# Side-chain swaps in a nanobody against a phosphatase-like domain

The target is a beta-lactamase hydrolase-like, phosphatase-like domain-containing protein from Gammaproteobacteria.

Target sequence: MLNDHPINVPNLCSPNPDTLACGLPSEQDLKDAAQKGIKTVINLCPVEETPPSEPEAVAQLGMTYINIPIRGPQDLTRDAAKQLAEIMDDCSNHPVLIHCRSANRVGALITLKEYWHEGKSQEEALAVGRRSGLTMLEQGVIEIMRQQPA

Starting nanobody (VHH): QVKLEESGGGLVQAGGSLRLSCAASERAVSSASMAWFRQAPGAEREFVAVITSDGGLTYYADSVKGRFTISRDNAKVTVYLQMNNLKREDTAVYFCAVDPFDSLRTRAEYLAYWGQGTQVTVSS

Modelled complex:
């Protein structure tokens, strides 16, 4: 059950029962995620920001590891959001843990996924993003949506 | 609106030390990387140091490595720059900046929010 062990990850959010959004997990946090039944870990950090052991640690715990690197606004693209949507639309991948360093990039990409690929209005998409860690990147995401309407 | 306020600058003799502080107006800045830049008269802004939101990664310009230490206190939403063994070449206005992507980006055009700066003058 989700309540068996607190996951002590930074900036933990749960936008829905099958999704955890957070900052950078420790090796123990990854073990706790596996024990809670997480099947897929999606890392939005580029390789240079990622602990070198993370991909192998995730795999050895029996979870799928996926990397969608977001370094800056040039990586917040329709294609990156579509990739996230396709992974999350596949029920066999759930439950999912999506992380970056502070959850802010997670909230940003989830907002764009909801807006571009899930039929949400700007405000509806932002609401999902805020529940998923969106803080400092909100203004940048608003500008992206304004320039690139769904 | 993110506002950044630097403090701790001043006049110091070569070989001395100063500690700069930069306080952010918004708690959300605790989820972003923070950086120091500096600008000498007639020069472009130069990267000095950056620290990620969790303090887990830092990066320094070669010219300050070993002498300067960046740190942060997220309860106060404040970044610090401890400057030791100061040299005349360190004389500049020092600016605090925020990267909302929480990355180790070092080019000024990638930073979203900037303070007004604090003067550091190193005399010999």
């Amino acid at each position: 059950m989700l309540n068996d062990h607190p996951i002590n990850v930074p900036n933990l959010c749960s936008p829905n029962p099958d999704t955890l959004a957070c900052g950078l997990p420790s090796e123990q946090d990854l073990k706790d995620a596996a024990q809670k039944g997480i099947k897929t870990v999606i890392n939005l950090c580029p390789v240079e920001e990622t602990p070198p052991s993370e991909p192998e640690a995730v795999a050895q715990l029996g979870m799928t590891y996926i990397n969608i690197p977001i370094r800056g606004p040039q990586d917040l693209t329709r294609d990156a959001a579509k990739q996230l949507a396709e992974i999350m639309d596949d029920c066999s991948n759930h439950p999912v843990l999506i992380h970056c360093r502070s959850a802010n990039r997670v909230g940003a990409l989830i907002t764009l996924k909801e807006y571009w690929h899930e039929g949400k209005s700007q405000e509806e998409a932002l609401a999902v993003g805020r529940r998923s860690g969106l803080t400092m990147l909100e203004q940048g995401v608003i500008e992206i949506m304004r320039q690139q309407p769904a | 609106q993110v506002k950044l306020e630097e403090s701790g600058g001043g006049l110091v003799q070569a070989g001395g030390s100063l500690r700069l502080s930069c306080a952010a107006s918004e708690r959300a800045v605790s989820s972003a990387s923070m950086a120091w830049f500096r600008q000498a008269p007639g020069a472009e802004r130069e990267f000095v140091a950056v620290i990620t939101s969790d303090g887990g990664l830092t990066y320094y310009a070669d010219s300050v490595k070993g002498r300067f230490t960046i740190s942060r206190d997220n309860a106060k939403v404040t970044v610090y720059l401890q400057m030791n063994n100061l040299k005349r070449e360190d004389t500049a206005v020092y600016f605090c900046a925020v990267d909302p992507f929480d990355s180790l980006r070092t080019r000024a055009e990638y930073l979203a929010y900037w303070g007004q700066g604090t003067q550091v003058t190193v005399s010999s």

Residues are numbered sequentially along each chain, without an antibody numbering scheme. The structures and binding effects described here were all computed, and none was measured.

The site on the target combined loop residues, including I70, R71, G72, L76, R101, S102, T135 and M136, with the helical residues E49, P73, N104, R105 and L137. The nanobody's CDR1 lay by M136 and S102, its CDR2 by R101 and E49, and its CDR3 across the site. Each trial made one swap in the baseline, the best design up to that point.

## Trial 1: F101→E

The binder's F101, in CDR3, packed against the target's I70, G72, P73, L76, R105 and L137, and its backbone hydrogen-bonded to R105. With glutamate there, predicted binding was much weaker.

The variant had no reliable docked structure. Although arginine was nearby, the patch was mostly nonpolar and probably made a poor home for a charge.

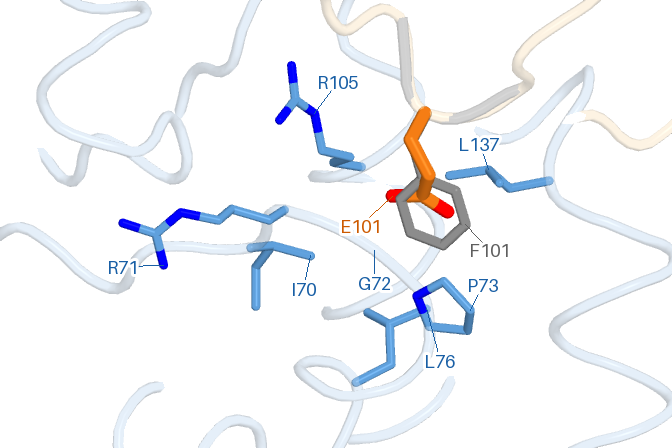
F101→E laid onto the earlier design's pose, with the old side chain in gray, the new one in orange and target residues including I70, P73, L76 and L137 in blue. Here and below, any dashes link polar atoms that lie close in one sampled model; the text follows the consensus of the predictions, so the two can differ.

## Trial 2: D102→N

D102, the next CDR3 residue, rested on the target's R101 and hydrogen-bonded to S102 and, through backbone, to R105. Asparagine came out far behind in the prediction.

Its placement was too uncertain to read contacts from. Asparagine keeps aspartate's size but drops its charge, which suggests that an acid mattered near these target arginines.

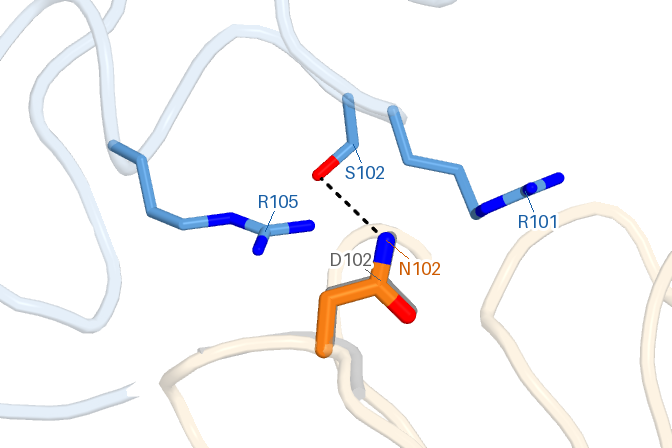
D102→N with the target's R101, S102 and R105.

## Trial 3: F101→Q

Glutamine replaced the binder's F101, taking its ring away from the target patch around I70, P73, L76 and L137. The swap was predicted to destabilize the complex severely.

Again, no dependable binding mode emerged. Since glutamine is neutral, charge alone was unlikely to explain the glutamate result. Both swaps gave up a broad hydrophobic surface.

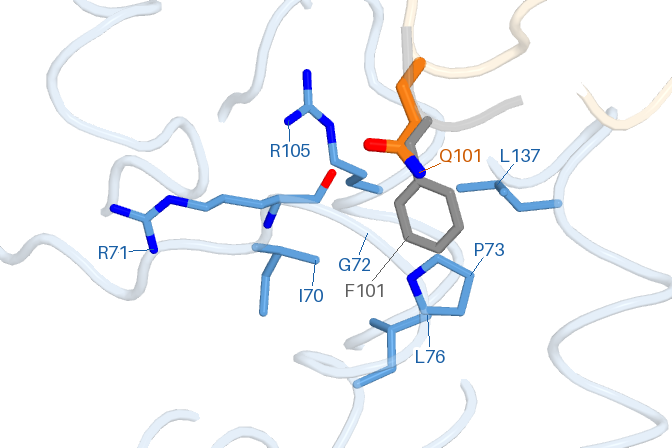
F101→Q with the target's I70, R71, G72, P73, L76, R105 and L137.

## Trial 4: S103→H

S103, in CDR3, only grazed the target's E49 and R71. The histidine variant was far inferior by the score.

The prediction could not settle on an arrangement, and serine's faint contacts did not explain so large a loss. A rigid ring may have fitted poorly between the two charged target residues.

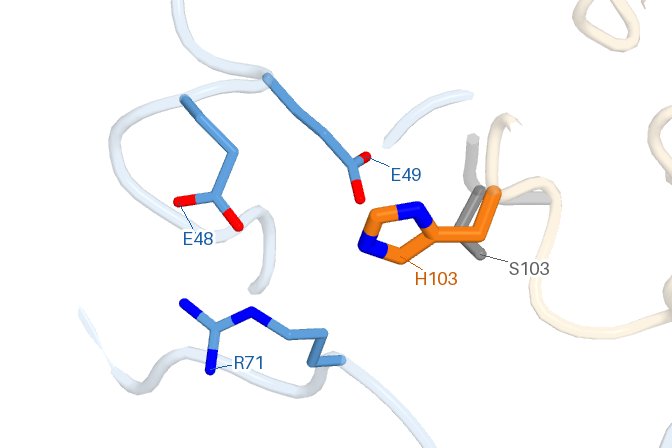
S103→H with the target's E48, E49 and R71.

## Trial 5: T52→D

T52, in CDR2, leaned on the target's R101, which already had a salt bridge to the binder's D54. Aspartate at position 52 came out behind in the prediction.

D52 formed its own salt bridge to R101, but D54 lost its bridge, and both D54 and L57 stopped packing there. In CDR3, D102 gained a backbone hydrogen bond to the target's R101, and S103 bonded to its E49 and R105. The new acid apparently displaced an existing partner, at a cost those gains did not cover.

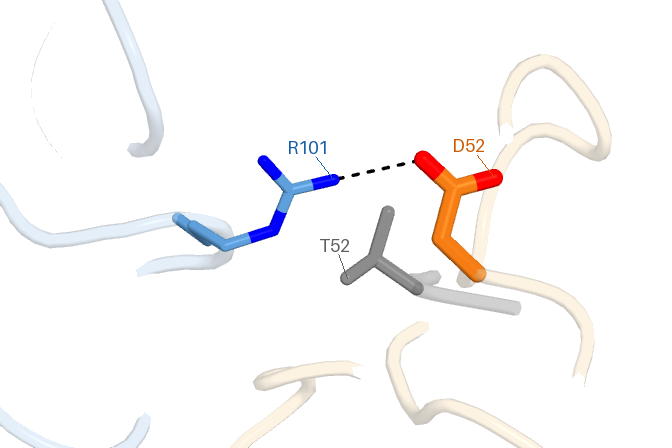
T52→D with the target's R101.

## Trial 6: S103→Q

The binder's S103, in light contact with the target's E49 and R71, became glutamine. Predicted binding was stronger, and this variant became the baseline.

Q103 hydrogen-bonded to E49 and packed on R71. Unlike histidine, glutamine carries its polar group on a flexible arm, which probably let it reach both. Elsewhere, the binder's S31 gained packing on the target's N104 and a hydrogen bond to T135, while P100 gained a backbone hydrogen bond to N104. D102 lost its bonds to the target's S102 and R105, so the benefit may have reflected a wider resettling.

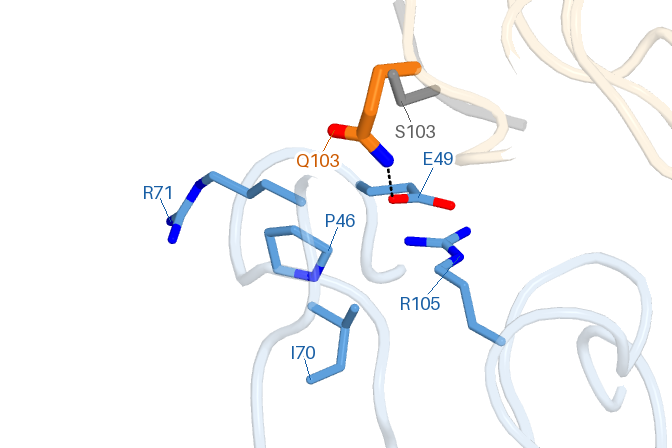
S103→Q with the target's P46, E49, I70, R71 and R105.

## Trial 7: D102→Y

In the new baseline, the binder's D102 still packed on the target's R101 but sat close to the like-charged E49. Tyrosine in its place was predicted to destabilize the complex greatly.

No credible docking was found. Tyrosine, like asparagine, removed the charge, so attraction to the nearby arginines may have outweighed repulsion from E49. The ring's bulk could have added to the cost.

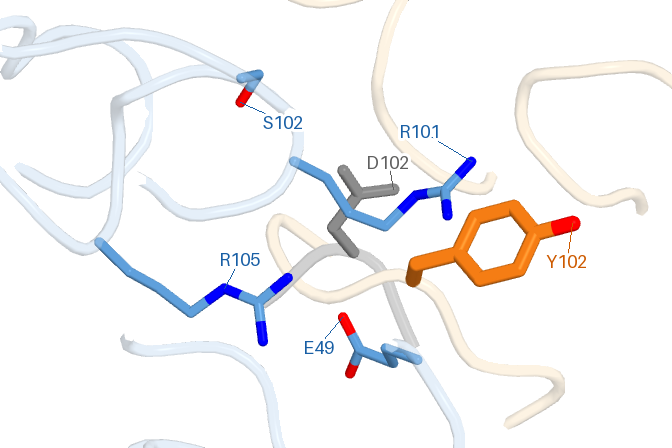
D102→Y with the target's E49, R101, S102 and R105.

## Trial 8: P100→N

P100, in CDR3, lay against the target's M136 and L137, with a backbone hydrogen bond to N104. The asparagine variant fell far behind in the prediction.

N100 kept the packing and hydrogen-bonded to the backbone of M136, but the bond to N104 disappeared. The binder's S31 also lost its contacts with N104 and T135. The short amide may have found its partner by pulling the loops out of register.

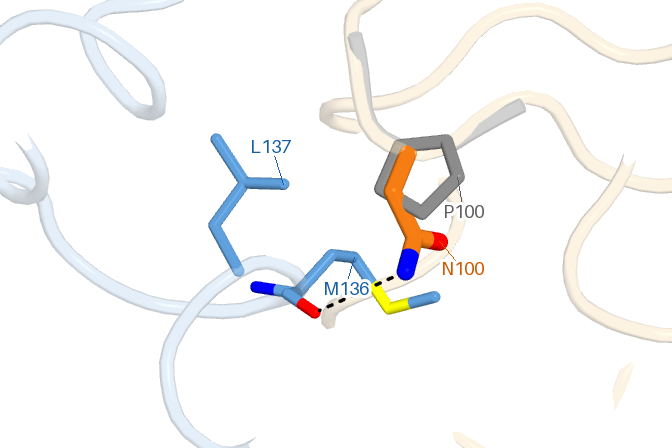
P100→N with the target's M136 and L137.

## Trial 9: P100→E

Glutamate replaced the binder's P100, beside the target's N104, M136 and L137. The result was superior by the score and was carried forward with Q103.

E100 kept the backbone bond to N104 and the packing on M136 and L137. With no new contact, the gain had no clear structural explanation. Proline's ring was evidently dispensable, and glutamate's longer chain may have preserved an arrangement that asparagine disturbed.

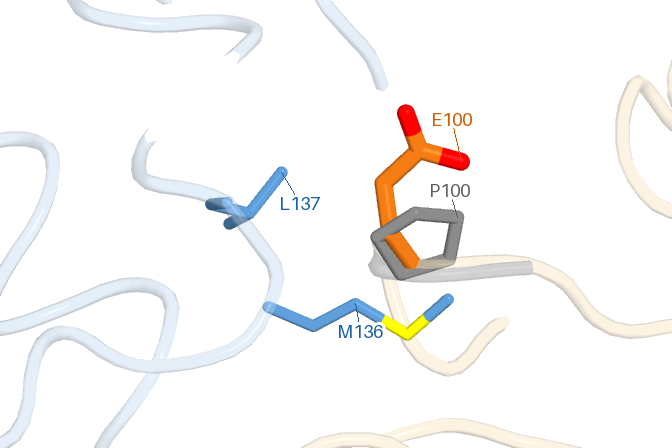
P100→E with the target's M136 and L137.

## Trial 10: A32→K

A32, in CDR1, just brushed the target's M136. Lysine there made predicted binding much weaker.

The variant could not be placed with confidence. A residue with little target contact can still have little room, and a long, charged chain may have crowded the neighboring binder loops.

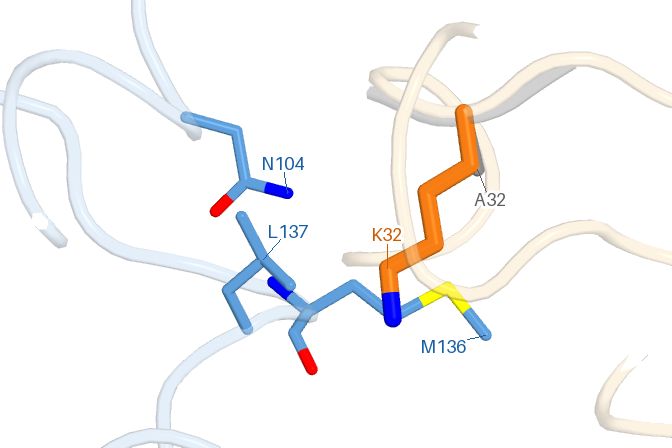
A32→K laid onto the earlier design's pose, with the target's N104, M136 and L137.

## Trial 11: A28→V

The binder's A28, also in CDR1, sat against the target's T135 and M136. Valine proved inferior by the score.

V28 touched the same residues, so the contacts offered no explanation. Its branched side chain may have strained the loop without reaching anything new.

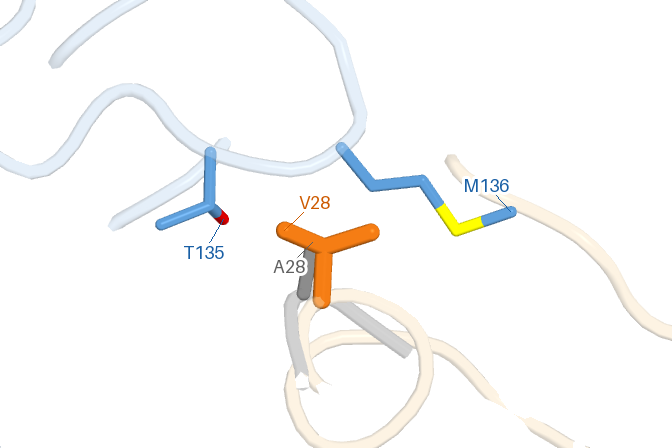
A28→V with the target's T135 and M136.

## Trial 12: D54→Y

D54, in CDR2, packed on the target's R101 and formed a salt bridge with it. Swapping in tyrosine was predicted to destabilize the complex.

Y54 packed on the target's P10, N11 and S102, hydrogen-bonded to N11 and made a backbone hydrogen bond to R101. However, the salt bridge was gone, as were S31's contacts with the target's N104 and T135 and E100's bond to N104. The wider reach seemed a poor trade for those interactions.

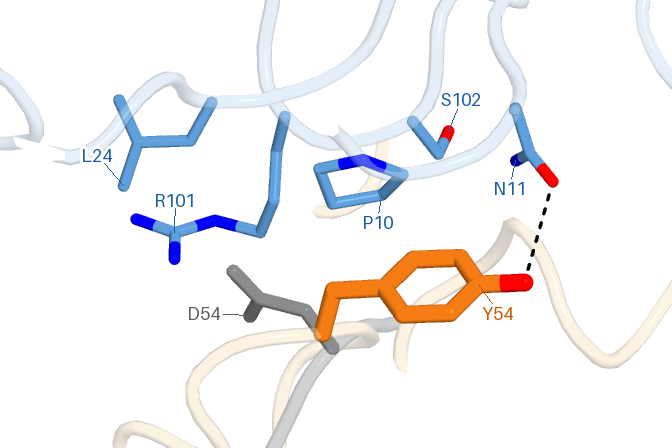
D54→Y with the target's P10, N11, L24, R101 and S102.

## Trial 13: A32→P

Proline replaced the binder's A32, at the fringe of the target's M136. It finished far behind the baseline in the prediction.

There was no trustworthy complex to inspect. Proline restricts the backbone and removes its amide hydrogen. Taken with lysine, this suggested that alanine helped maintain the local shape of the binder.

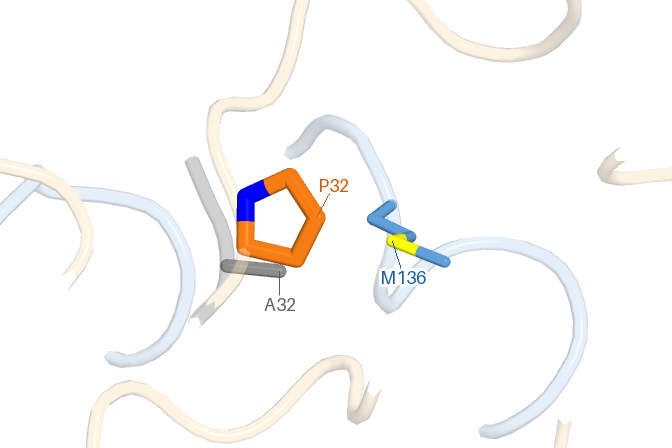
A32→P laid onto the earlier design's pose, with the target's M136.

## Trial 14: F101→I

The binder's F101 now touched the target's R71 as well as I70, G72, P73, L76, R105 and L137. With isoleucine, predicted binding was far weaker.

The docking was again unresolved. Hydrophobic character alone appeared insufficient, perhaps because a shorter, branched side chain could not span the patch as a flat ring did.

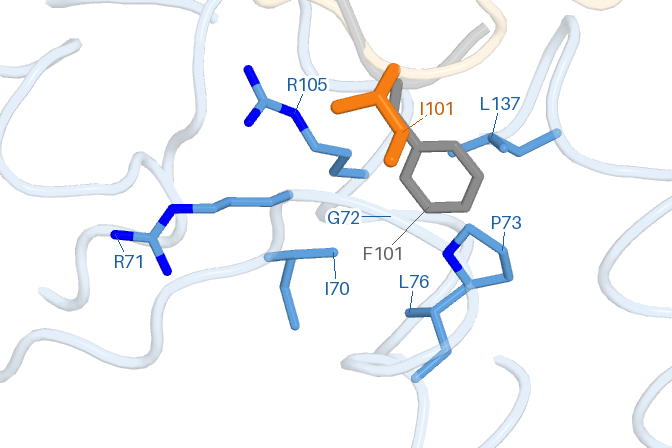
F101→I laid onto the earlier design's pose, with the target's I70, R71, G72, P73, L76, R105 and L137.

## Trial 15: Y113→L

Y113, near the end of CDR3, packed on the target's M136. Leucine came out ahead in the prediction and joined E100 and Q103 in the baseline.

L113 made only glancing contact with M136, and the binder's V98 stopped packing on it too. Reduced contact did not itself explain the gain. Several binder residues surrounded that methionine, so a smaller neighbor may have eased crowding.

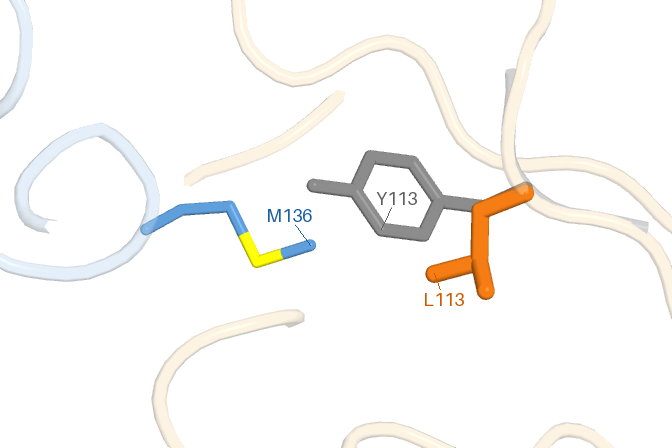
Y113→L with the target's M136.

## Trial 16: S31→Y

S31, in CDR1, made a backbone hydrogen bond to the target's S102, packed on N104 and hydrogen-bonded to T135. The tyrosine variant was greatly inferior by the score.

Y31 kept the bond to S102 but only packed on T135 and no longer touched N104. The binder's E100 lost its bond to N104, and framework residue V2 came off M136. The ring was probably too large for a spot where serine's hydroxyl fitted closely.

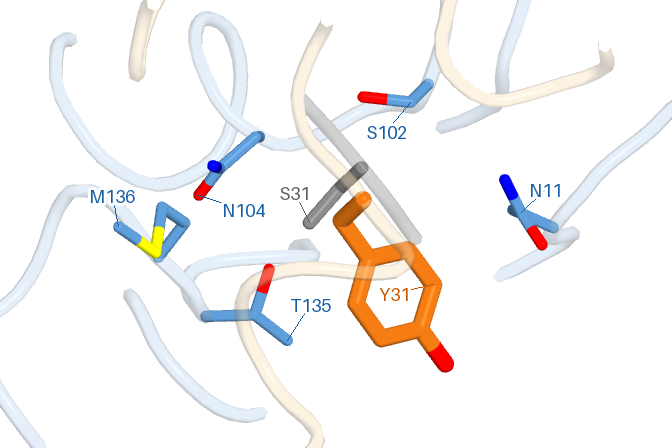
S31→Y with the target's N11, S102, N104, T135 and M136.

## Trial 17: F101→Y

Tyrosine added a hydroxyl to the binder's F101, whose ring covered the target's I70 through P73, L76, R105 and L137. Predicted binding was substantially weaker.

Y101 touched all the same residues and made a backbone hydrogen bond to the target's R105. Its neighbor E100, though, lost both the bond to N104 and the packing on L137. Accommodating a polar tip on this mostly nonpolar patch may have shifted the loop.

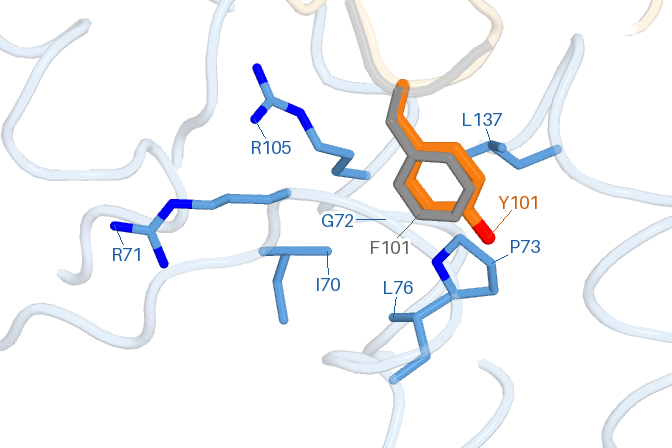
F101→Y with the target's I70, R71, G72, P73, L76, R105 and L137.

## The resulting design

The best design carried P100→E + S103→Q + Y113→L, all in CDR3. It came out far ahead of the starting nanobody in the prediction, with a confidently modelled interface.

Final sequence: QVKLEESGGGLVQAGGSLRLSCAASERAVSSASMAWFRQAPGAEREFVAVITSDGGLTYYADSVKGRFTISRDNAKVTVYLQMNNLKREDTAVYFCAVDEFDQLRTRAEYLALWGQGTQVTVSS

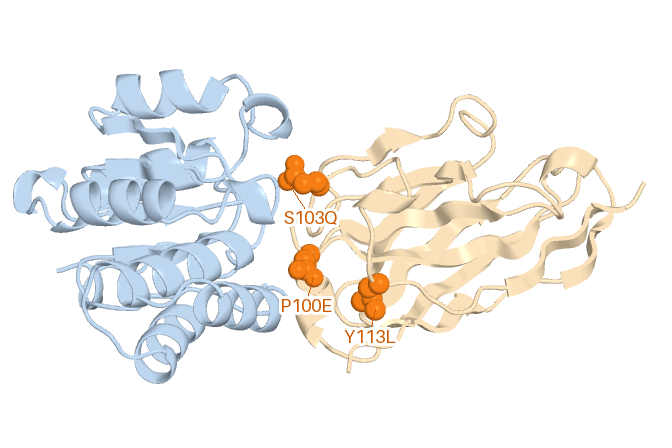
The whole final complex, with the target in pale blue, the binder in pale orange and the side chains that differ from the start as orange spheres.

## What this target wants from a binder

The predictions favored phenylalanine at binder position 101, spread over the target patch formed by I70 through P73, L76, R105 and L137. Charged, polar and aliphatic replacements all fared much worse, and so did tyrosine.

Around the target's R101, they favored aspartates at binder positions 54 and 102, with T52 and L57 providing packing. Removing either charge was unfavorable, as was adding a competing acid at 52. At binder position 103, flexible glutamine suited the target's E49 and R71, whereas histidine did not.

On the side of the target's N104, T135 and M136, the predictions favored small CDR1 residues: alanine at 28 and 32, and serine at 31. Glutamate was preferred at binder position 100 and leucine at 113, though the contacts explained neither gain. The swaps to avoid here added bulk or backbone constraint to CDR1, or broke the links from S31 and position 100 to the target's N104. New contacts elsewhere did not make up for losing those links.